# Fitting a minibinder to a loop-rich site on spermidine synthase

This site on Lentzea spermidine synthase posed a mixed chemical problem. Nonpolar side chains lay among carboxylates and loop backbone, so a binder had to cover greasy surface without stranding polar groups away from water or hydrogen-bond partners.

Target sequence: MRFETVERRRVRFGMADVEQDRDRREAWLISVDGTPQSYVDLLDPASLPFDVMRRVADVIDALPPGPVNALHIGGAACSLPRYVQHVRRGSDQLVVDFDGDLVDLVNAHLPLPAGISVRVENGLDTIRSARDLDLIVVDAFEGGSMPEEFASTEFHRHVSEALTGDRTYIVNVLDQPGLRTTTRLIDAISAQFGVPLVIADLGVLAGTGTGNVVLVSTKATLPVAELEARAREARFPASVSVGL

Starting 64-residue minibinder: SQQVYINALKEFPSEEQLKTILELLDNGDYDGMRKYVERDISPSALWTVMVVLEKLIEAIIEES

Co-folded model of the target and the binder:
């Protein structure tokens, strides 16, 4: 039994479990309805066992160095914001999550480092007034899927207006065979940013498997060949491509 | 309960892979199941699937 349940609570979008990793005394697993959502090692923020989070982290590592002003929509356990704070000291990061009960549950067990704030807000409302951000990350799941509104043209217009500088935008979506949500996202992103970079497992991109798709838009020059080489040589190979 | 973790598993493997996993679990062949998953389940989901499977095994043992 690697994971010991510390608390179980009904939250807005399901039944949440907070579990301590018995192999690491300061590491925690957050699940909703039995599905792992986030893993946080408080002593080692660079420990990202979810392949999708490692892929997002690799993209962020390839951006120009230095602190960022960031908005994270979703991801209440803050595994990625904690990583960003660790490697980009002095960053100012806001995490918004609509599930207030989940936010309270996580905060009871997982203290936040300085520079990260969490608010209980609808990210669709937050984005309308967001300004002067270097980085926006969408990691929003409600009942196991991303809400349809986060794939809309209107949402992405607000994302575009909120960003400055290199205007870096990253979306994590769990998609199904046929890639319907990914296709909608690419269309909406392309209208504001041009065709995004797409990172996913080869089977997911072939349209035959369920899995996470990472979409990236940035004005920064990314080392796409190096990112692709790292993705293909990882324990779990992925493709890095412009569009599908 | 076992059903929570069975439902969580449905998100990742194919229908045939899920059937194979469930047959191995039903026979108590946990080592065979781990080997099957490590070789034949989508690499990006492996960590998540293994976490859910270990929880399912624990639920089976507790409820037996």
């Amino acid at each position: 039994m690697r994971f010991e349940t510390v608390e179980r609570r009904r939250v807005r979008f399901g039944m949440a479990d907070v579990e301590q990793d018995r192999d690491r005394r300061e590491a925690w697993l957050i699940s909703v309805d039995g599905t792992p959502q986030s893993y946080v090692d408080l002593l080692d923020p660079a420990s990202l066992p979810f392949d999708v989070m490692r892929r997002v982290a690799d993209v962020i590592d390839a951006l120009p160095p230095g602190p960022v002003n960031a908005l994270h929509i979703g991801g209440a356990a803050c595994s990625l914001p904690r990583y960003v704070q660790h490697v980009r000291r002095g960053s100012d990061q806001l995490v918004v999550d609509f599930d207030g009960d989940l936010v309270d549950l996580v905060n009871a067990h997982l203290p936040l480092p300085a520079g990260i704030s969490v608010r209980v807000e609808n990210g669709l409302d937050t984005i309308r007034s967001a300004r002067d951000l270097d980085l926006i990350v969408v990691d929003a799941f409600e009942g196991g899927s991303m809400p349809e509104e986060f794939a809309s043209t209107e949402f992405h217009r607000h994302v575009s207006e909120a960003l400055t500088g290199d205007r870096t935008y990253i979306v994590n979506v769990l998609d199904q065979p046929g890639l319907r949500t990914t296709t909608r996202l690419i269309d909406a992103i392309s209208a504001q940013f041009g065709v995004p970079l797409v990172i996913a497992d080869l089977g997911v991109l072939a349209g035959t498997g369920t899995g996470n798709v990472v979409l990236v838009s940035t004005k920064a020059t990314l080392p796409v060949a190096e990112l692709e080489a790292r993705a293909r040589e990882a324990r779990f190979p992925a493709s890095v491509s412009v569009g599908l | 309960s076992q059903q929570v973790y069975i439902n969580a598993l449905k998100e990742f493997p194919s229908e045939e892979q899920l059937k194979t996993i469930l047959e191995l679990l039903d026979n108590g062949d946990y080592d065979g199941m781990r080997k099957y998953v490590e070789r034949d389940i989508s690499p990006s989901a492996l960590w998540t699937v293994m976490v859910v499977l270990e929880k399912l095994i624990e639920a089976i043992i507790e409820e037996s």

All structures were predicted, and all outcomes were computed from their interfaces rather than measured. Each variant was built on the best design so far and compared with it; substitutions always refer to the binder.

## 1. D40T/S42N

The binder's loop residue Ser42 hydrogen-bonded to target Asp201, while Asp40 in helix 3 had no lasting contact. Predicted affinity rose sharply, and both substitutions were kept. Asn42 lay against target Gly203 and Val204 and hydrogen-bonded to the backbone of Gly209 and Thr210; binder Glu11 and Phe12 also gained contacts. Since Thr40 remained unengaged, the asparagine amide probably mattered more, although it was not tested alone.

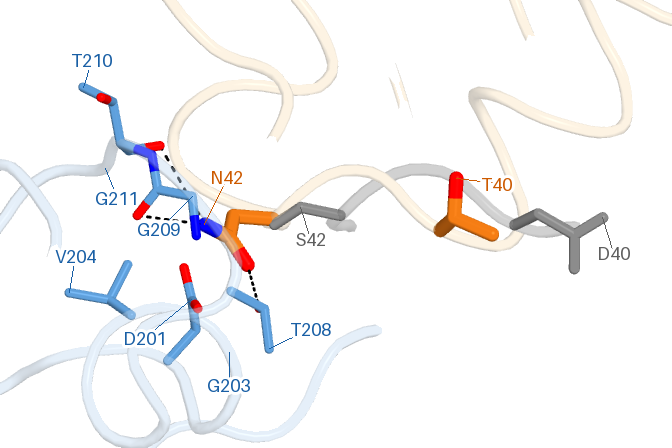
D40T/S42N near target Asp201, Val204, Gly209 and Thr210, with old side chains gray, new ones orange and target residues blue. Dashes in these pictures mark polar contacts in a single prediction; a bond that most other predictions lack is treated as absent in the text.

## 2. K55R

Lys55, in binder helix 4, formed a salt bridge with target Glu19. With arginine, predicted affinity fell steeply, so lysine stayed. Arg55 preserved the bridge and added a hydrogen bond to target Ser31, while binder Ser44 lost its packing against target Asn212. These contacts did not readily explain so large a fall.

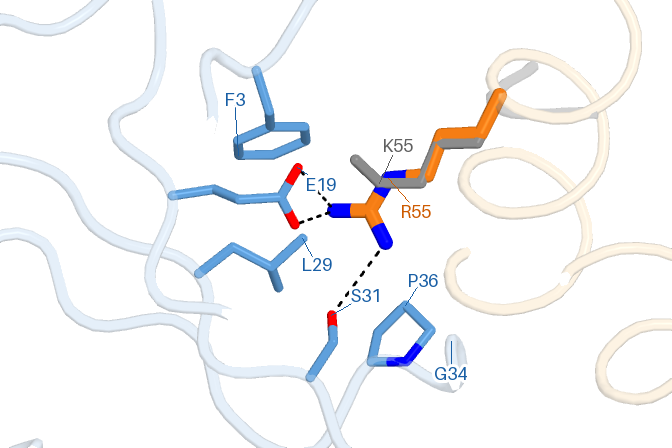
K55R near target Glu19 and Ser31.

## 3. A45I

Ala45 in helix 4 only grazed target Thr210. Predicted affinity rose, and isoleucine was carried forward. Its larger, branched side chain rested against Thr210, which apparently outweighed the loss of backbone hydrogen bonds between that residue and binder Glu11 and Phe12.

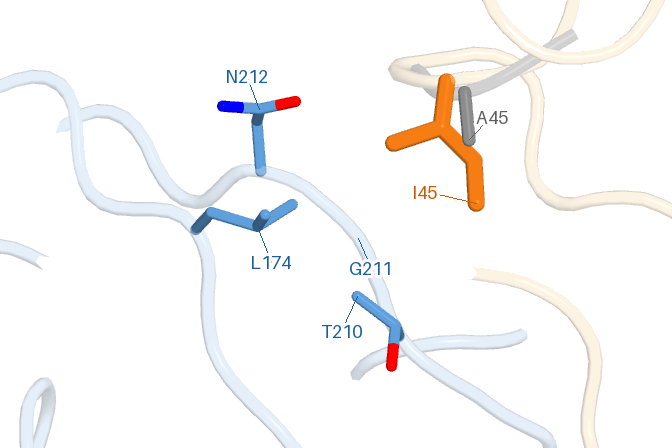
A45I beside target Leu174 and Thr210.

## 4. R39E/W47Y

Arg39 in helix 3 had no stable partner, whereas Trp47 in helix 4 touched target Met1, Phe3, Leu29, Tyr39, Pro49 and Phe50. Predicted affinity held level, and the pair was not adopted. Glu39 stayed free, and Tyr47 reached only target Pro49 and Phe50, suggesting that some of tryptophan's reach was dispensable.

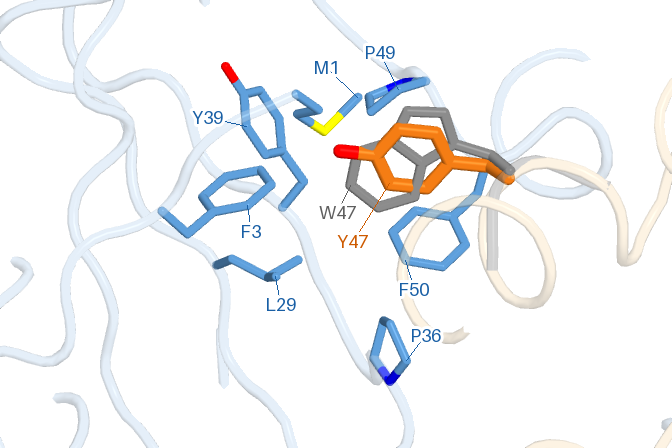
W47Y among target Phe3, Tyr39, Pro49 and Phe50.

## 5. W47Y

This variant replaced only Trp47, on the same largely nonpolar patch. Again predicted affinity was essentially unchanged, and tryptophan remained. Tyr47 met target Met1, Pro49 and Phe50, and binder Met50 also reached Met1. A smaller aromatic ring seemed sufficient without help from R39E.

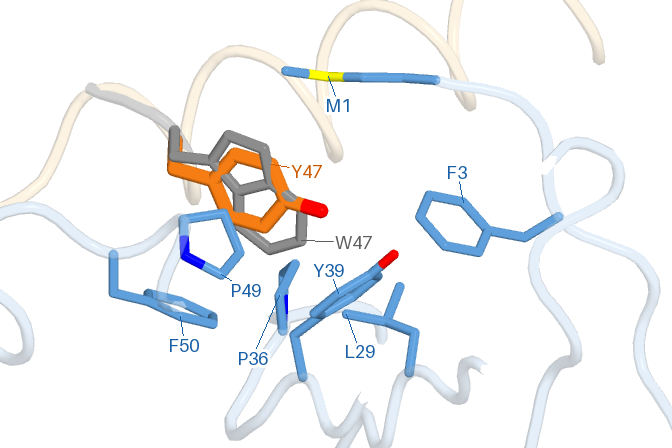
W47Y near target Met1, Pro49 and Phe50.

## 6. W47I

Next, an aliphatic side chain replaced Trp47 on that patch. Predicted affinity fell, and the variant was dropped. Ile47 touched only target Phe50. Hydrophobicity alone was apparently insufficient, perhaps because a short, branched group could not span the surface as a flat ring did.

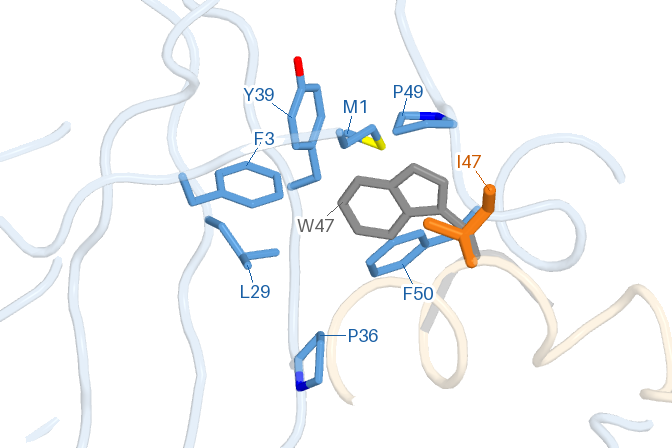
W47I near target Tyr39, Pro49 and Phe50.

## 7. A8N/P13V

Ala8 in helix 1 sat against target Gly34; the binder's loop residue Pro13 had no persistent contact. The pair left predicted affinity about the same and was set aside. Asn8 hydrogen-bonded to target Thr35 and the backbone of Asp33 and Gly34, while binder Val13 stayed unengaged. The new bonds may only have repaid the cost of stripping water from the amide.

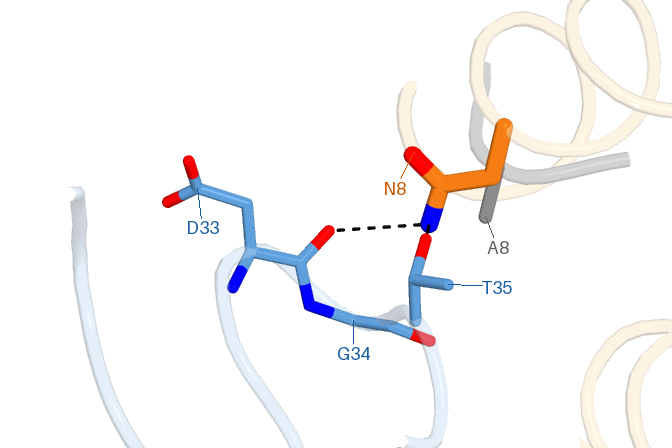
A8N beside target Asp33, Gly34 and Thr35.

## 8. N42P/K55H

Binder Asn42 bonded to the backbone of target Gly209 and Thr210, and binder Lys55 paired with target Glu19. A fall in predicted affinity ruled this variant out. Pro42, which cannot donate hydrogen bonds, merely touched target Asp201 and Val204. Binder His55 met target Phe3 and traded the Glu19 salt bridge for a hydrogen bond. Either substitution could have been responsible.

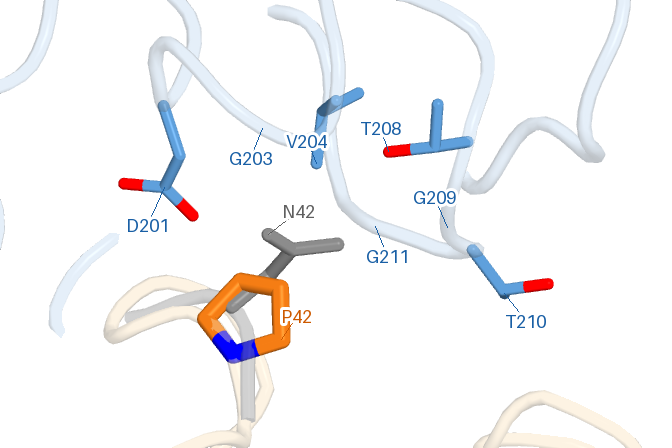
N42P near target Asp201, Val204, Gly209 and Thr210.

## 9. E11Q/V52I

Glu11 in helix 1 brushed target Thr210, and Val52 in helix 4 leaned on target Pro36. Together the substitutions raised predicted affinity, and both were retained. Gln11 hydrogen-bonded to target Thr35, while Ile52 kept the proline contact. The new bond, the removed charge or the extra nonpolar bulk could each have helped.

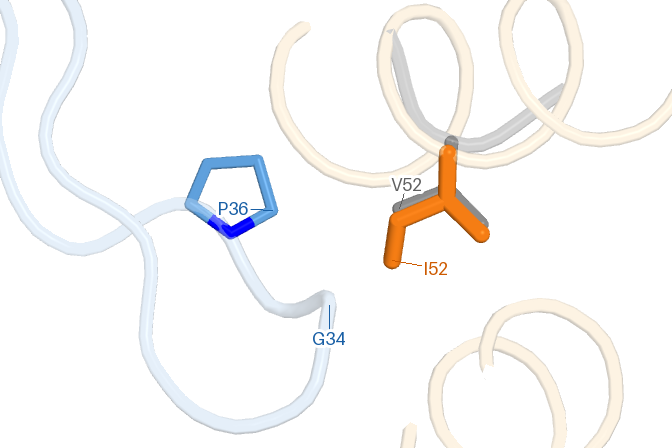
V52I beside target Gly34 and Pro36.

## 10. W47F

Binder Trp47 still covered the target patch that included Phe3, Leu29 and Phe50. Phenylalanine made little difference to predicted affinity and was not adopted. It retained target Met1, Tyr39, Pro49 and Phe50, so reaching Phe3 and Leu29 appeared optional, as it had with tyrosine.

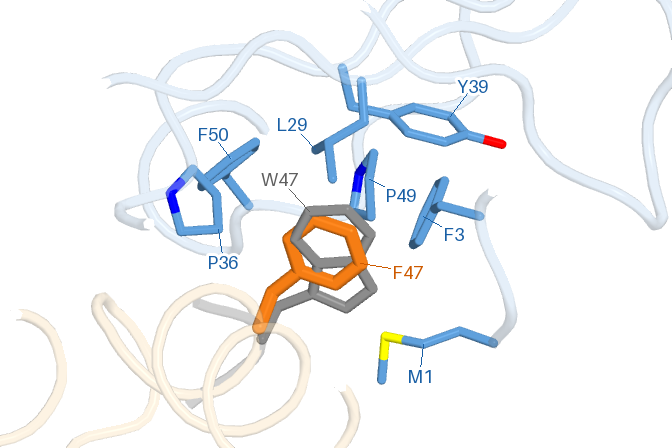
W47F among target Met1, Tyr39, Pro49 and Phe50.

## 11. W47F/I60V

Here the same Trp47 substitution accompanied one at Ile60, a helix 4 residue without a regular target contact. Predicted affinity stayed about level, and neither was kept. Phe47 repeated its contacts and Val60 found no partner. Binder Asn42 gained a hydrogen bond to target Thr208, without evident benefit.

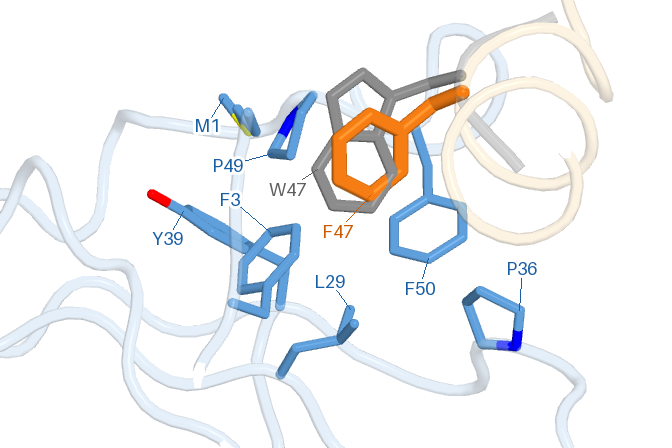
W47F near target Phe3, Leu29 and Phe50.

## 12. F12S

From a binder loop, Phe12 pressed against target Thr35 and Leu174. Serine lowered predicted affinity and was discarded. It scarcely reached target Thr210, and binder Gln11 lost its bond to target Thr35. The ring probably supplied nonpolar coverage and helped position its neighbor.

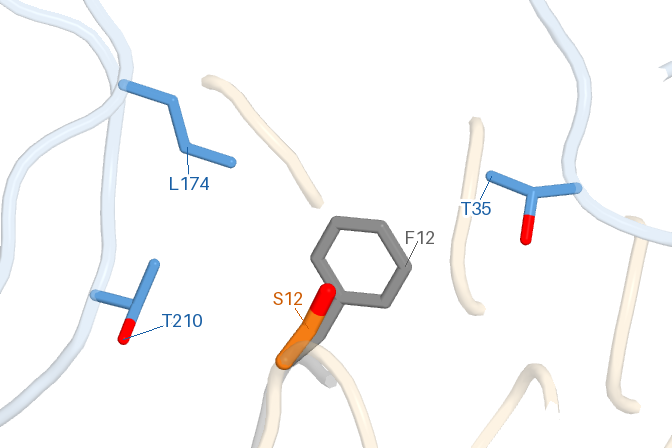
F12S near target Thr35, Leu174 and Thr210.

## 13. Y5Q/N42L

Tyr5 in helix 1 covered target Gly34, while binder Asn42 held the backbone of target Gly209 and Thr210. Predicted affinity fell, leaving the best design so far unchanged. Gln5 only skimmed the glycine; Leu42 nestled against the target but lacked the hydrogen bonds. As with proline, losing the amide was a plausible cause, confounded by a second substitution.

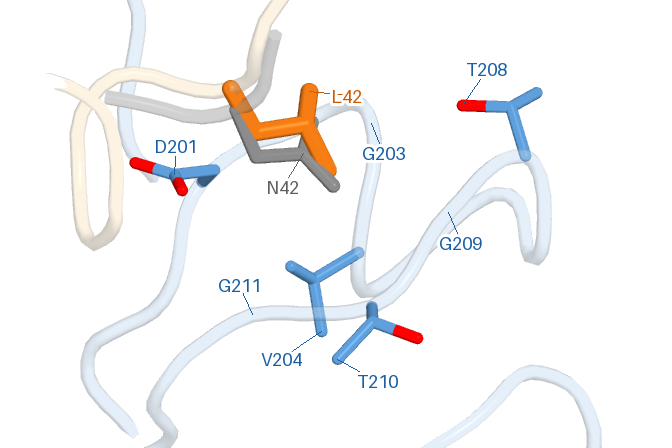
N42L near target Gly203, Val204, Gly209 and Thr210.

## 14. F12A/I45A

Binder Phe12 contacted target Thr35 and Leu174, and binder Ile45 by now lightly touched target Leu174, Thr210, Gly211 and Asn212. Trimming both brought a large fall in predicted affinity, and the variant was rejected. Ala12 made just a backbone hydrogen bond to target Thr210, Ala45 made no lasting contact, and Gln11 again lost its bond. Removing bulk around target Leu174 likely left that surface poorly covered.

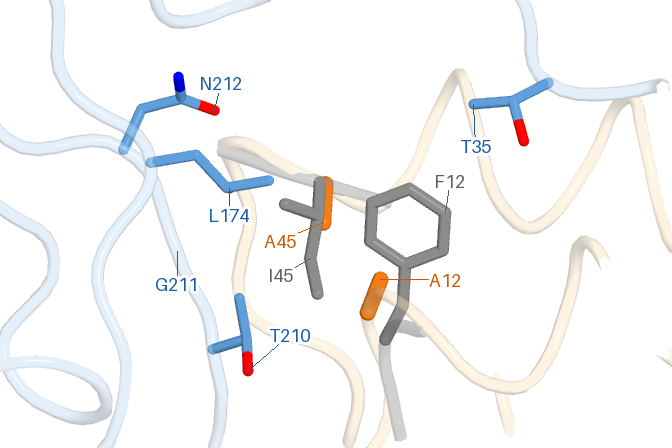
F12A/I45A near target Thr35, Leu174 and Thr210.

## 15. Y5H/K55L

Binder Tyr5 lay on target Gly34, and binder Lys55 bridged to target Glu19. Predicted affinity fell markedly, so neither substitution was kept. His5 and Leu55 hardly reached those partners. Losing the charge pair was a likely cost, though its share could not be separated from that of Y5H.

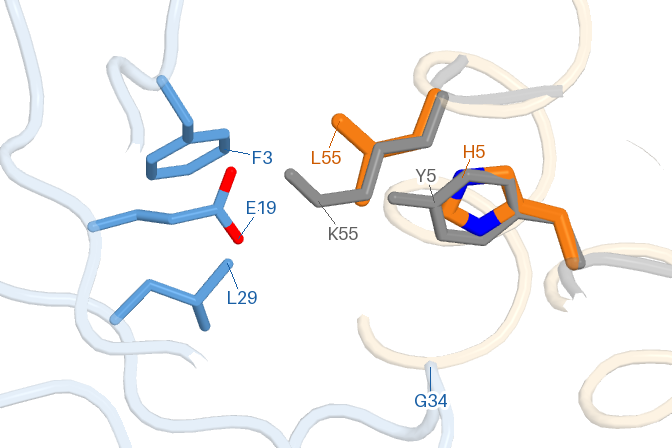
Y5H/K55L near target Glu19 and Gly34.

## What this target wants from a binder

Variant 9 was the best overall, carrying E11Q/D40T/S42N/A45I/V52I, with predicted affinity far above that of the start.

Final sequence: SQQVYINALKQFPSEEQLKTILELLDNGDYDGMRKYVERTINPSILWTVMVILEKLIEAIIEES

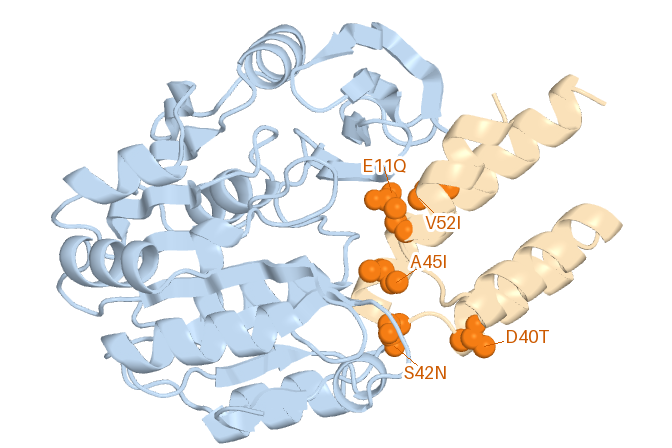
The final complex, with the target pale blue, the binder pale orange and side chains that differ from the start as orange spheres.

For nonpolar coverage, the predictions favored an aromatic ring at binder position 47 over target Pro49 and Phe50, with tryptophan, tyrosine and phenylalanine serving similarly. They also favored phenylalanine at 12 against target Leu174 and isoleucine at 45 near target Thr210.

Among polar residues, they favored lysine at 55 opposite target Glu19 and asparagine at 42 against the target's loop backbone. Support for binder Asn42, Gln11 and Ile52 came only from paired substitutions. Binder Ser44, bonded to target Asp201, was never varied.

The predictions argued against isoleucine at 47, small side chains at 12 and 45, arginine at 55 despite its matching charge, and, less certainly, nonpolar residues at 42 or 55.